Substitutions in a minibinder against OsmC-like protein

The target is OsmC-like protein from Alphaproteobacteria, and its partner is a 66-residue minibinder.

Target sequence: MVKPPPTPDIPPSLGGKRALDFVVAQAKADPSAVRTLRCRTVAQGRLSQLNYIRDLPPQPVMEDEPEGILGEAAAPNASEALLAALGSCLSIGIHANALARGIPIRSLELSVEADINMTSVWGAGDLHPKTIGFESIRVAVSIDADASRKVLAAMIKHTVLWSPVANTLHNPVHLDVGLTPATPAVPAAA

Starting binder, the first parent: SKETYQDAVYKLANKYPENKEKIADFFYEAPSDDDEEDIAMAKELLSLLDKGIPIDEAIEIVRKNR

Computed backbone of the complex, before any changes:
């Protein structure tokens, strides 16, 4: 496998410490505030979907097919997309915590891996009870920054404790999946 | 599989969500790269809180055991 090129230095991307302090102050002023995040997923056929988030270009998600008809993977599968969300959330959190502590980061890379049982996918397999979903998730953080290894380890641990994506993965979340009502016939125009 | 720091600290913080900020600050203020020590401290805090010891006192007890 060909190694990717070295990751370039990543400057702080959060608008500086003052901007971070403002965002933190806003969050503390209303700790019960709730925001709704939205995604519209539209099936394309052949186990392919497009995900629409705000005005962004739609993002494809593709499950494996026996023949690989959708080409050489312009898109992750759904499980891989979840790993990318976790890595991204933790990377952002590490940057935010480093910024808050005045620690310059020269480089940051996260390796995210998960184990999944394939024999019960979509309920098509063995009826014997088993884990469905990720059995484990591992994140390896590679960081070059101006702090001791103990401080960096503590910063990473702090980031994980407050990560919304990590908390969502580790803790039960109420899930409600339902069929929408039938669409009424369109009235005739006057 | 083997319990991680994240498993231990999530269990602690989720059982006592009112204490989550102080728990997070405790581990932040005592930086360590030794997960086994941190797991032991999280379990000791959990045990003290389960006994009804207030969070500030529990933190002091755990600090003294270092």
């Amino acid at each position: 496998m060909v190694k990717p090129p070295p990751t370039p230095d990543i400057p702080p991307s959060l608008g500086g410490k003052r901007a971070l302090d403002f965002v933190v102050a806003q969050a503390k002023a209303d700790p019960s505030a709730v925001r709704t995040l939205r995604c519209r997923t539209v099936a394309q056929g052949r186990l392919s979907q497009l995900n629409y988030i705000r005005d962004l270009p739609p993002q494809p998600v593709m499950e494996d097919e026996p023949e690989g008809i959708l080409g050489e993977a312009a898109a992750p599968n759904a499980s891989e997309a979840l790993l990318a969300a976790l890595g991204s959330c933790l990377s952002i959190g590490i940057h935010a915590n480093a910024l808050a502590r005045g620690i310059p980061i020269r480089s940051l890379e996260l390796s995210v891996e998960a184990d999944i049982n394939m024999t019960s996918v979509w309920g098509a397999g063995d009826l014997h009870p088993k884990t469905i979903g990720f059995e484990s998730i591992r994140v390896a953080v590679s960081i070059d920054a101006d702090a001791s290894r103990k401080v960096l380890a503590a910063m990473i641990k702090h980031t994980v404790l407050w990560s919304p994506v990590a908390n969502t993965l580790h803790n039960p979340v109420h899930l409600d999946v339902g069929l929408t009502p039938a669409t009424p016939a369109v009235p005739a125009a006057a | 599989s083997k319990e991680t720091y994240q498993d231990a600290v999530y269990k602690l913080a989720n059982k006592y969500p009112e204490n989550k900020e102080k728990i997070a600050d405790f581990f932040y203020e005592a930086p360590s790269d030794d997960d086994e020590e941190d797991i032991a401290m999280a379990k000791e805090l959990l045990s003290l809180l389960d006994k009804g010891i207030p969070i500030d006192e529990a933190i002091e007890i755990v600090r003294k055991n270092r």

Every structure here is a computed model, and every stated effect on binding comes from a computation on such models, not from an experiment.

Take first a triple mutant: tyrosine 10 to phenylalanine in the binder's first helix, alanine 24 to valine in its second, and proline 31 to tyrosine in the loop that follows. What is the binding consequence for the target?
Result: Much reduced binding is predicted, and the parent is kept. In the parent, Tyr10 hydrogen-bonds to the backbone of target Val160 and lies against Leu161, Asn167 and His170; Ala24 touches target Trp162, and Pro31 touches target Lys150. The mutant's modelled placement is too uncertain to read new contacts, and with three substitutions made together, none can be blamed alone.

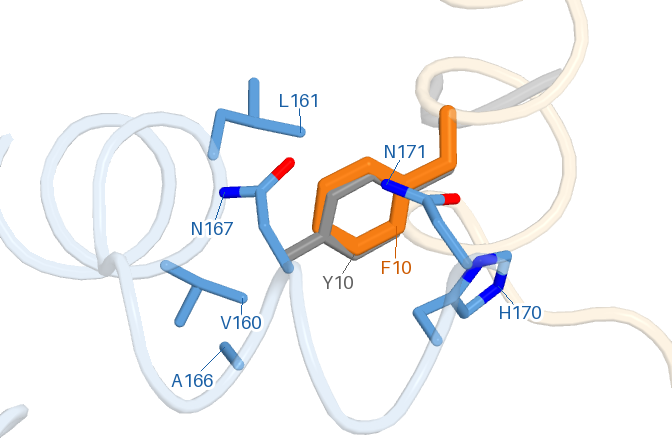
Tyrosine 10 to phenylalanine, with the old side chain in gray, the new one in orange and target residues, including Val160, Leu161, Asn167 and His170, in blue. Each close-up shows one of several predicted models, with close polar atoms joined by dashes; the description keeps to bonds found in a majority of the models.

Now a single substitution in the first helix, glutamine 6 to phenylalanine. How does this mutant bind compared with the parent?
Result: It is predicted to bind more weakly, so the parent stands. Gln6 rests on target Val160. One might expect a larger, greasier ring to suit a valine, but the model settles on no reliable arrangement for Phe6, so the contacts do not explain the loss.

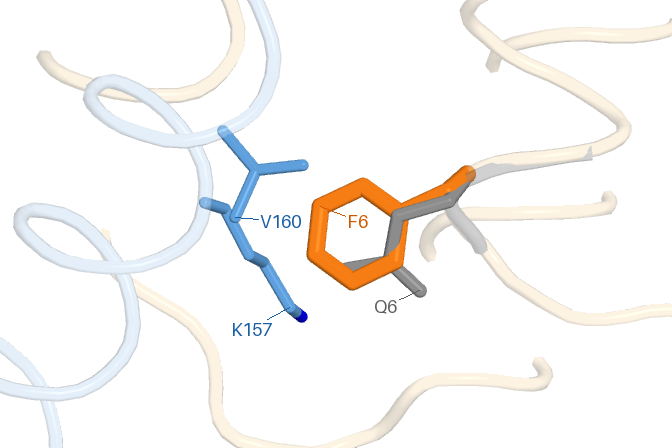
Glutamine 6 to phenylalanine, beside target residues Lys157 and Val160.

Consider alanine 24 to valine by itself, in the middle of the second helix. Which way does affinity for the target move?
Result: Sharply downward, by prediction, and the parent does not change. The small Ala24 sits against target Trp162. Valine is bulkier, and a plausible inference is that there is little spare room here, though the mutant's pose is too unsure to show it.

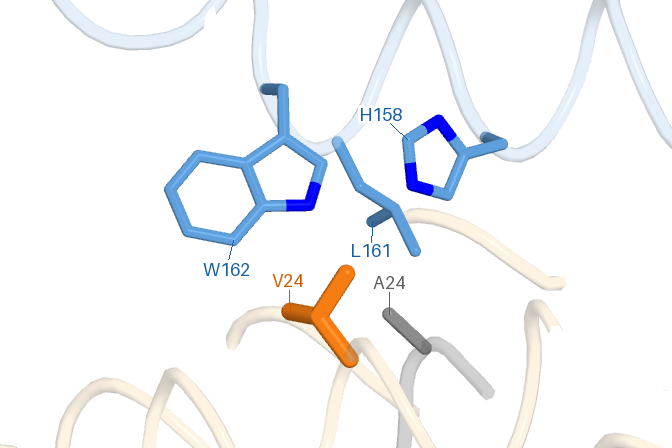
Alanine 24 to valine, near target residues His158, Leu161 and Trp162.

Proline 31 to tyrosine, also by itself, alters the loop after the second helix. Might this mutant be expected to bind more poorly?
Result: Yes, poorer binding is predicted, and the parent remains. Yet Tyr31 makes more contact than Pro31 did: it keeps target Lys150 and adds Ala153, Ala154 and Lys157. What disappears is the hydrogen bond from the backbone of the binder's neighboring Ser32 to Lys157. That loss may outweigh the added surface, an inference only.

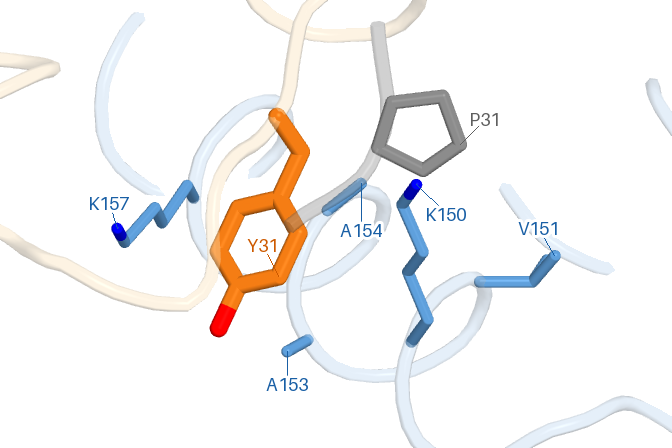
Proline 31 to tyrosine, with target residues Lys150, Ala153, Ala154 and Lys157.

Next, three substitutions at once: tyrosine 10 to glutamine in the first helix, with phenylalanine 27 to tyrosine and tyrosine 28 to leucine in the second. What happens to binding?
Result: Binding is predicted to be much reduced; the parent carries on. Tyr10 has the contacts already described, Phe27 only grazes target Ala154, and Tyr28 hydrogen-bonds to target Arg101 while lying against Arg101 and His158. No dependable pose emerges for the mutant. Two aromatic side chains that touch the target are gone, which probably hurts, but the three effects cannot be separated.

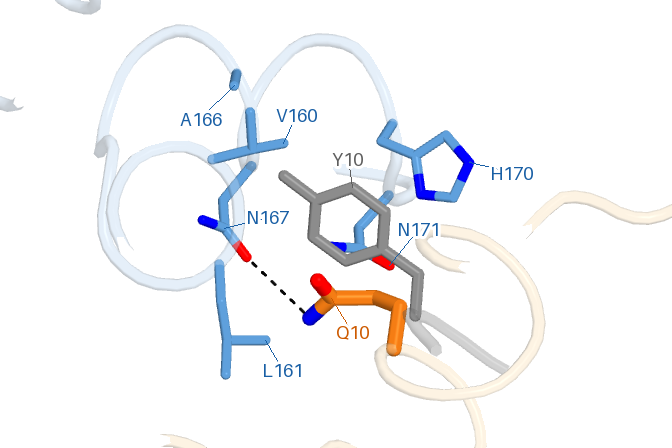
Tyrosine 10 to glutamine, near target residues Val160, Leu161, Asn167 and His170.

Glutamic acid 21, in the second helix, becomes glutamine. How does the mutant bind beside its parent?
Result: Just about as the parent does, according to the prediction, so the substitution is not carried forward. Glu21 has only a marginal contact with target Trp162, and so does Gln21. Removing a charge that has no partner in this model would be expected to matter little.

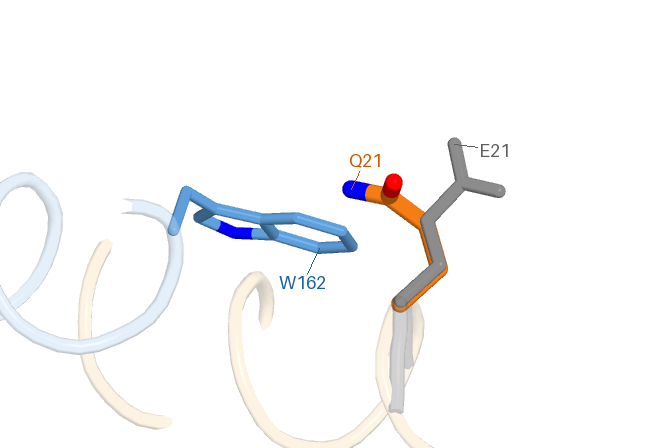
Glutamic acid 21 to glutamine, beside target residue Trp162.

Aspartic acid 35, at the third helix, becomes serine. In which direction does affinity go?
Result: Downward, the prediction says, and the parent stays. Asp35 forms a salt bridge with target Lys157; Ser35 has no lasting contact. Nearby, the binder's Asp38 now rests against Lys157, but Lys20 loses its hydrogen bond to target Asn167 and Tyr28 its contact with His158. The likeliest reason is that an uncharged serine cannot pair with a lysine.

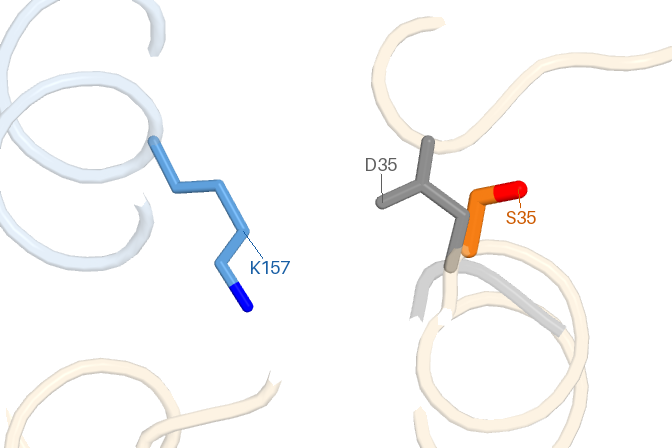
Aspartic acid 35 to serine, facing target residue Lys157.

Here is a combination: glutamine 6 to phenylalanine, tyrosine 10 to phenylalanine and proline 31 to tyrosine, all in one mutant. Might it bind more poorly than the parent?
Result: No, it is predicted to bind better, and it becomes the new parent, carrying all three substitutions. Phe6 lies against target Lys157 and Val160. Phe10 gives up the hydrogen bond but keeps Leu161, Asn167 and His170 and now rests on Val160 as well. Tyr31 covers Lys150, Ala153, Ala154 and Lys157. Elsewhere, Glu21 gains contact with Trp162 and Asp25 a hydrogen bond to His158, while Lys20 loses its packing on Leu161, Ser32 its backbone hydrogen bond to Lys157 and Asp38 its salt bridge with Lys157. Phe6 and Tyr31 were each unfavorable alone, so the gain seems to belong to the combination; the extra aromatic surface may be what pays.

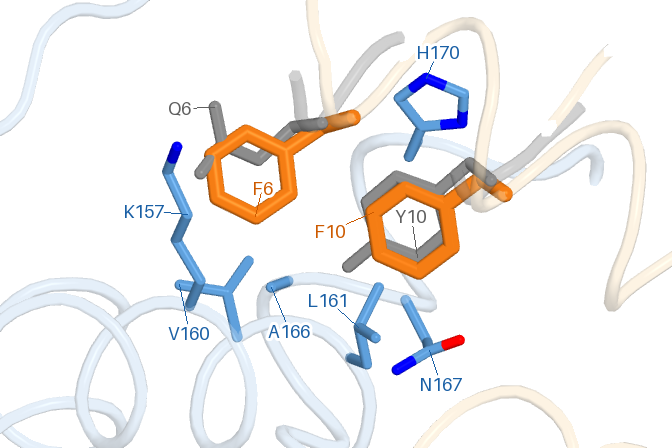
Glutamine 6 and tyrosine 10 both to phenylalanine, with target residues Lys157, Val160, Leu161, Asn167 and His170.

With the parent changed, try alanine 24 to valine again. What is the consequence this time?
Result: Reduced binding is predicted once more, and the parent is retained. Now the contacts can be read. Val24 touches target His158, Leu161 and Trp162, where Ala24 touches only Trp162. In exchange, the binder's Glu21 loses Trp162, Asp25 loses its hydrogen bond to His158, and Tyr28 loses Met155. The bulkier side chain probably disturbs its neighbors.

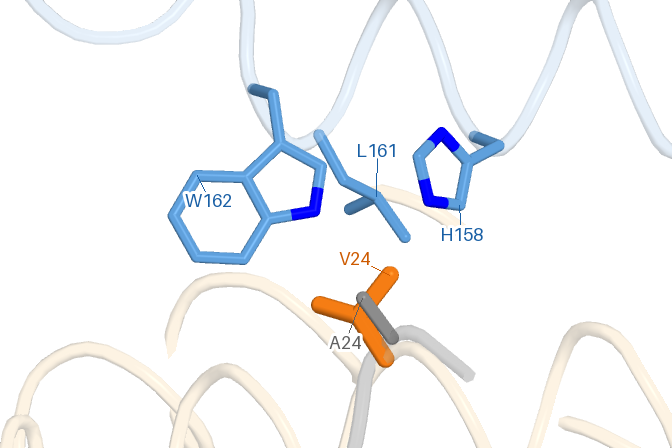
Alanine 24 to valine in the new parent, with target residues His158, Leu161 and Trp162.

At the same position, alanine 24 to glutamine. How does this mutant compare with the parent?
Result: It is predicted to bind far more weakly, and the parent is unchanged. No trustworthy pose is found for Gln24, so its contacts are unknown. A longer, polar side chain in place of a small one beside Trp162 would fit the same inference of limited space.

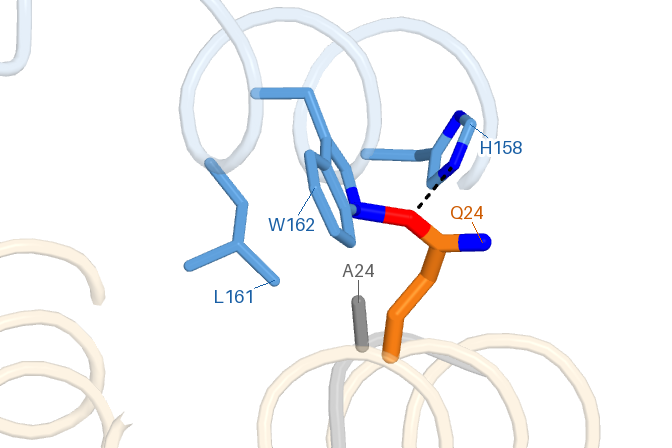
Alanine 24 to glutamine, near target residues His158, Leu161 and Trp162.

Another triple mutant: tyrosine 5 to lysine and phenylalanine 10 back to tyrosine in the first helix, and glutamic acid 21 to arginine in the second. Where does affinity move?
Result: Far downward, by prediction, and the parent holds. There, Tyr5 rests on target Lys157, Phe10 on Val160, Leu161, Asn167 and His170, and Glu21 both touches Trp162 and forms a salt bridge with target Lys28. The mutant has no reliable pose. Two new positive charges where the parent's side chains meet target lysines are a likely burden, but no single substitution can be singled out.

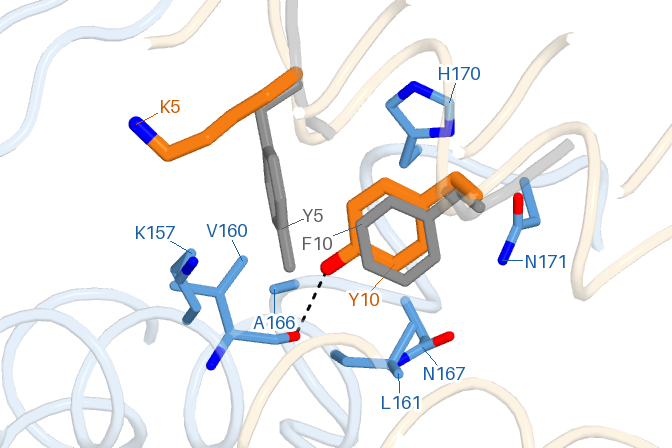
Tyrosine 5 to lysine and phenylalanine 10 to tyrosine, with target residues Lys157, Val160, Leu161 and His170.

Lysine 20 to arginine and tyrosine 28 to tryptophan, in the second helix, join aspartic acid 38 to methionine in the third. Should this mutant bind more poorly?
Result: No, binding is predicted to be similar, and the parent is kept. Arg20 reproduces the contacts of Lys20: hydrogen bonds to the backbone of target Leu161 and to Asn167, and packing on Trp162. Trp28 still covers Arg101, Ala154, Met155 and His158 but lacks tyrosine's hydrogen bond to Arg101. Position 38 has no steady contact before or after. Asp25 also loses its hydrogen bond to His158, so the contacts do not show what offsets these losses.

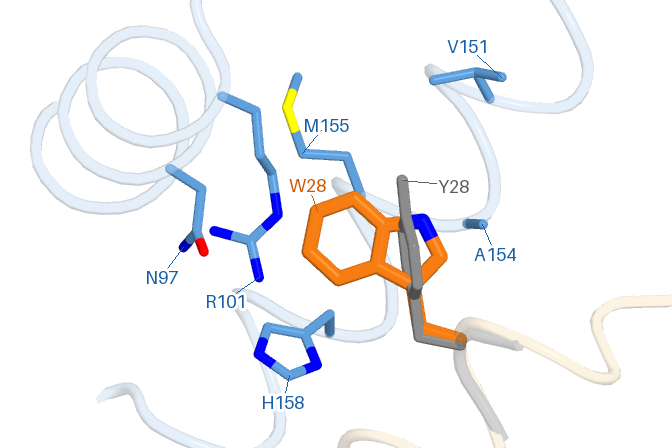
Tyrosine 28 to tryptophan, with target residues Arg101, Ala154, Met155 and His158.

Asparagine 14, in the first helix, becomes histidine. What does that do to binding?
Result: Reduced binding is predicted; the parent stays. Asn14 hydrogen-bonds to target Asn171, whereas His14 only lies against it. Glu21's salt bridge with Lys28 and Asp25's hydrogen bond to His158 vanish too. Losing polar pairings is the probable reason.

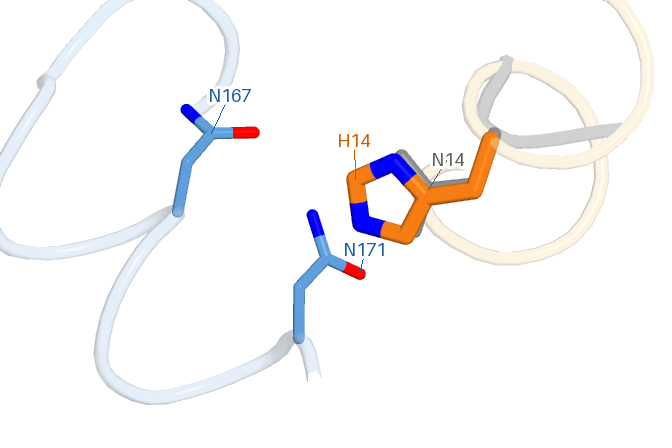
Asparagine 14 to histidine, near target residues Asn167 and Asn171.

Aspartic acid 38, in the third helix, becomes glutamic acid. How does this mutant bind relative to the parent?
Result: More tightly, the prediction says, and it becomes the new parent. Asp38 has no steady contact in the previous parent; Glu38 forms a salt bridge with target Lys157. The charge is the same, so the longer side chain presumably provides the reach.

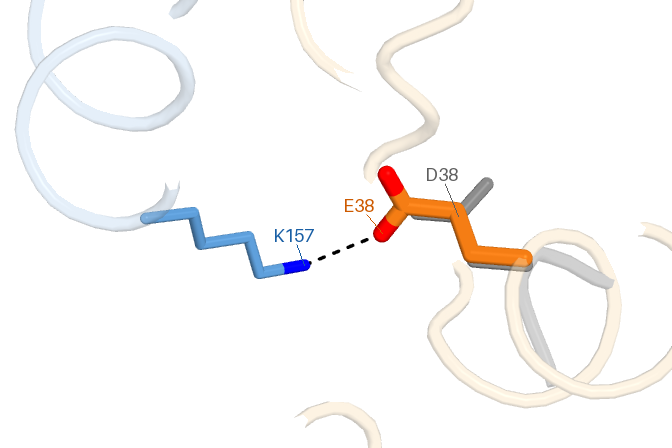
Aspartic acid 38 to glutamic acid, facing target residue Lys157.

Finally, glutamic acid 21 to phenylalanine, in the second helix. Which way does affinity shift?
Result: Downward, as predicted, and the parent is not replaced. Phe21 still lies against target Trp162, but the salt bridge between Glu21 and Lys28 is gone. An aromatic ring cannot supply the negative charge, which may be why the retained packing is not enough.

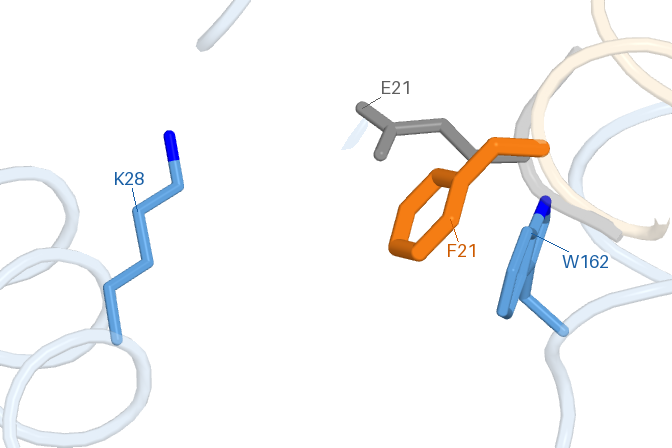
Glutamic acid 21 to phenylalanine, with target residues Lys28 and Trp162.

The best design is therefore the last parent, with phenylalanine 6, phenylalanine 10, tyrosine 31 and glutamic acid 38. It is predicted to bind far better than the starting binder.

Final binder: SKETYFDAVFKLANKYPENKEKIADFFYEAYSDDDEEEIAMAKELLSLLDKGIPIDEAIEIVRKNR

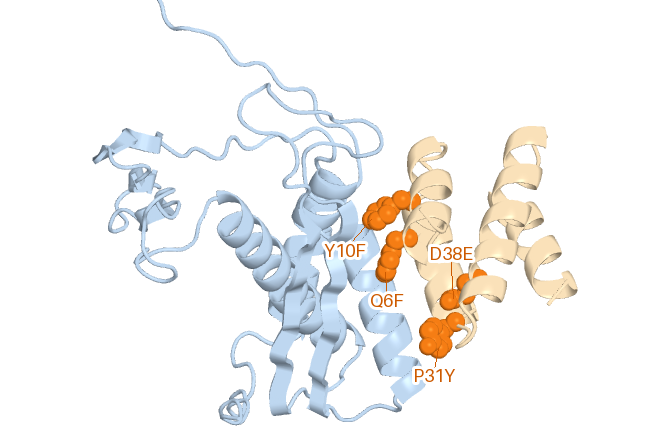
The whole final complex, with the target in pale blue, the binder in pale orange and the side chains that differ from the start as orange spheres.

What, then, does this target want from a binder? The predictions favor an aromatic patch: Phe6, Phe10 and Tyr31 over target Lys157, Val160, Leu161 and their neighbors. These three are supported as a set; Phe6 or Tyr31 alone was unfavorable in the starting binder, and Phe10 was never tried alone. An aromatic residue at 28 also suits, with tryptophan tolerated in a combination.

Around the patch, charge should oppose charge. Acids at 35 and 38 suit target Lys157, with glutamic acid preferred over aspartic acid at 38. Glutamic acid at 21 suits Lys28, though glutamine did equally well in the starting binder, where that salt bridge was absent. Asparagine at 14 is favored over histidine for its hydrogen bond to Asn171, and position 20 appears to accept lysine or arginine.

What should be avoided? Above all, enlarging alanine 24 beside Trp162: valine and glutamine both lowered predicted binding. Avoid, too, giving up the acid at 35. Added positive charge near the target's lysines is best treated with caution, since it was tried only within a failed combination.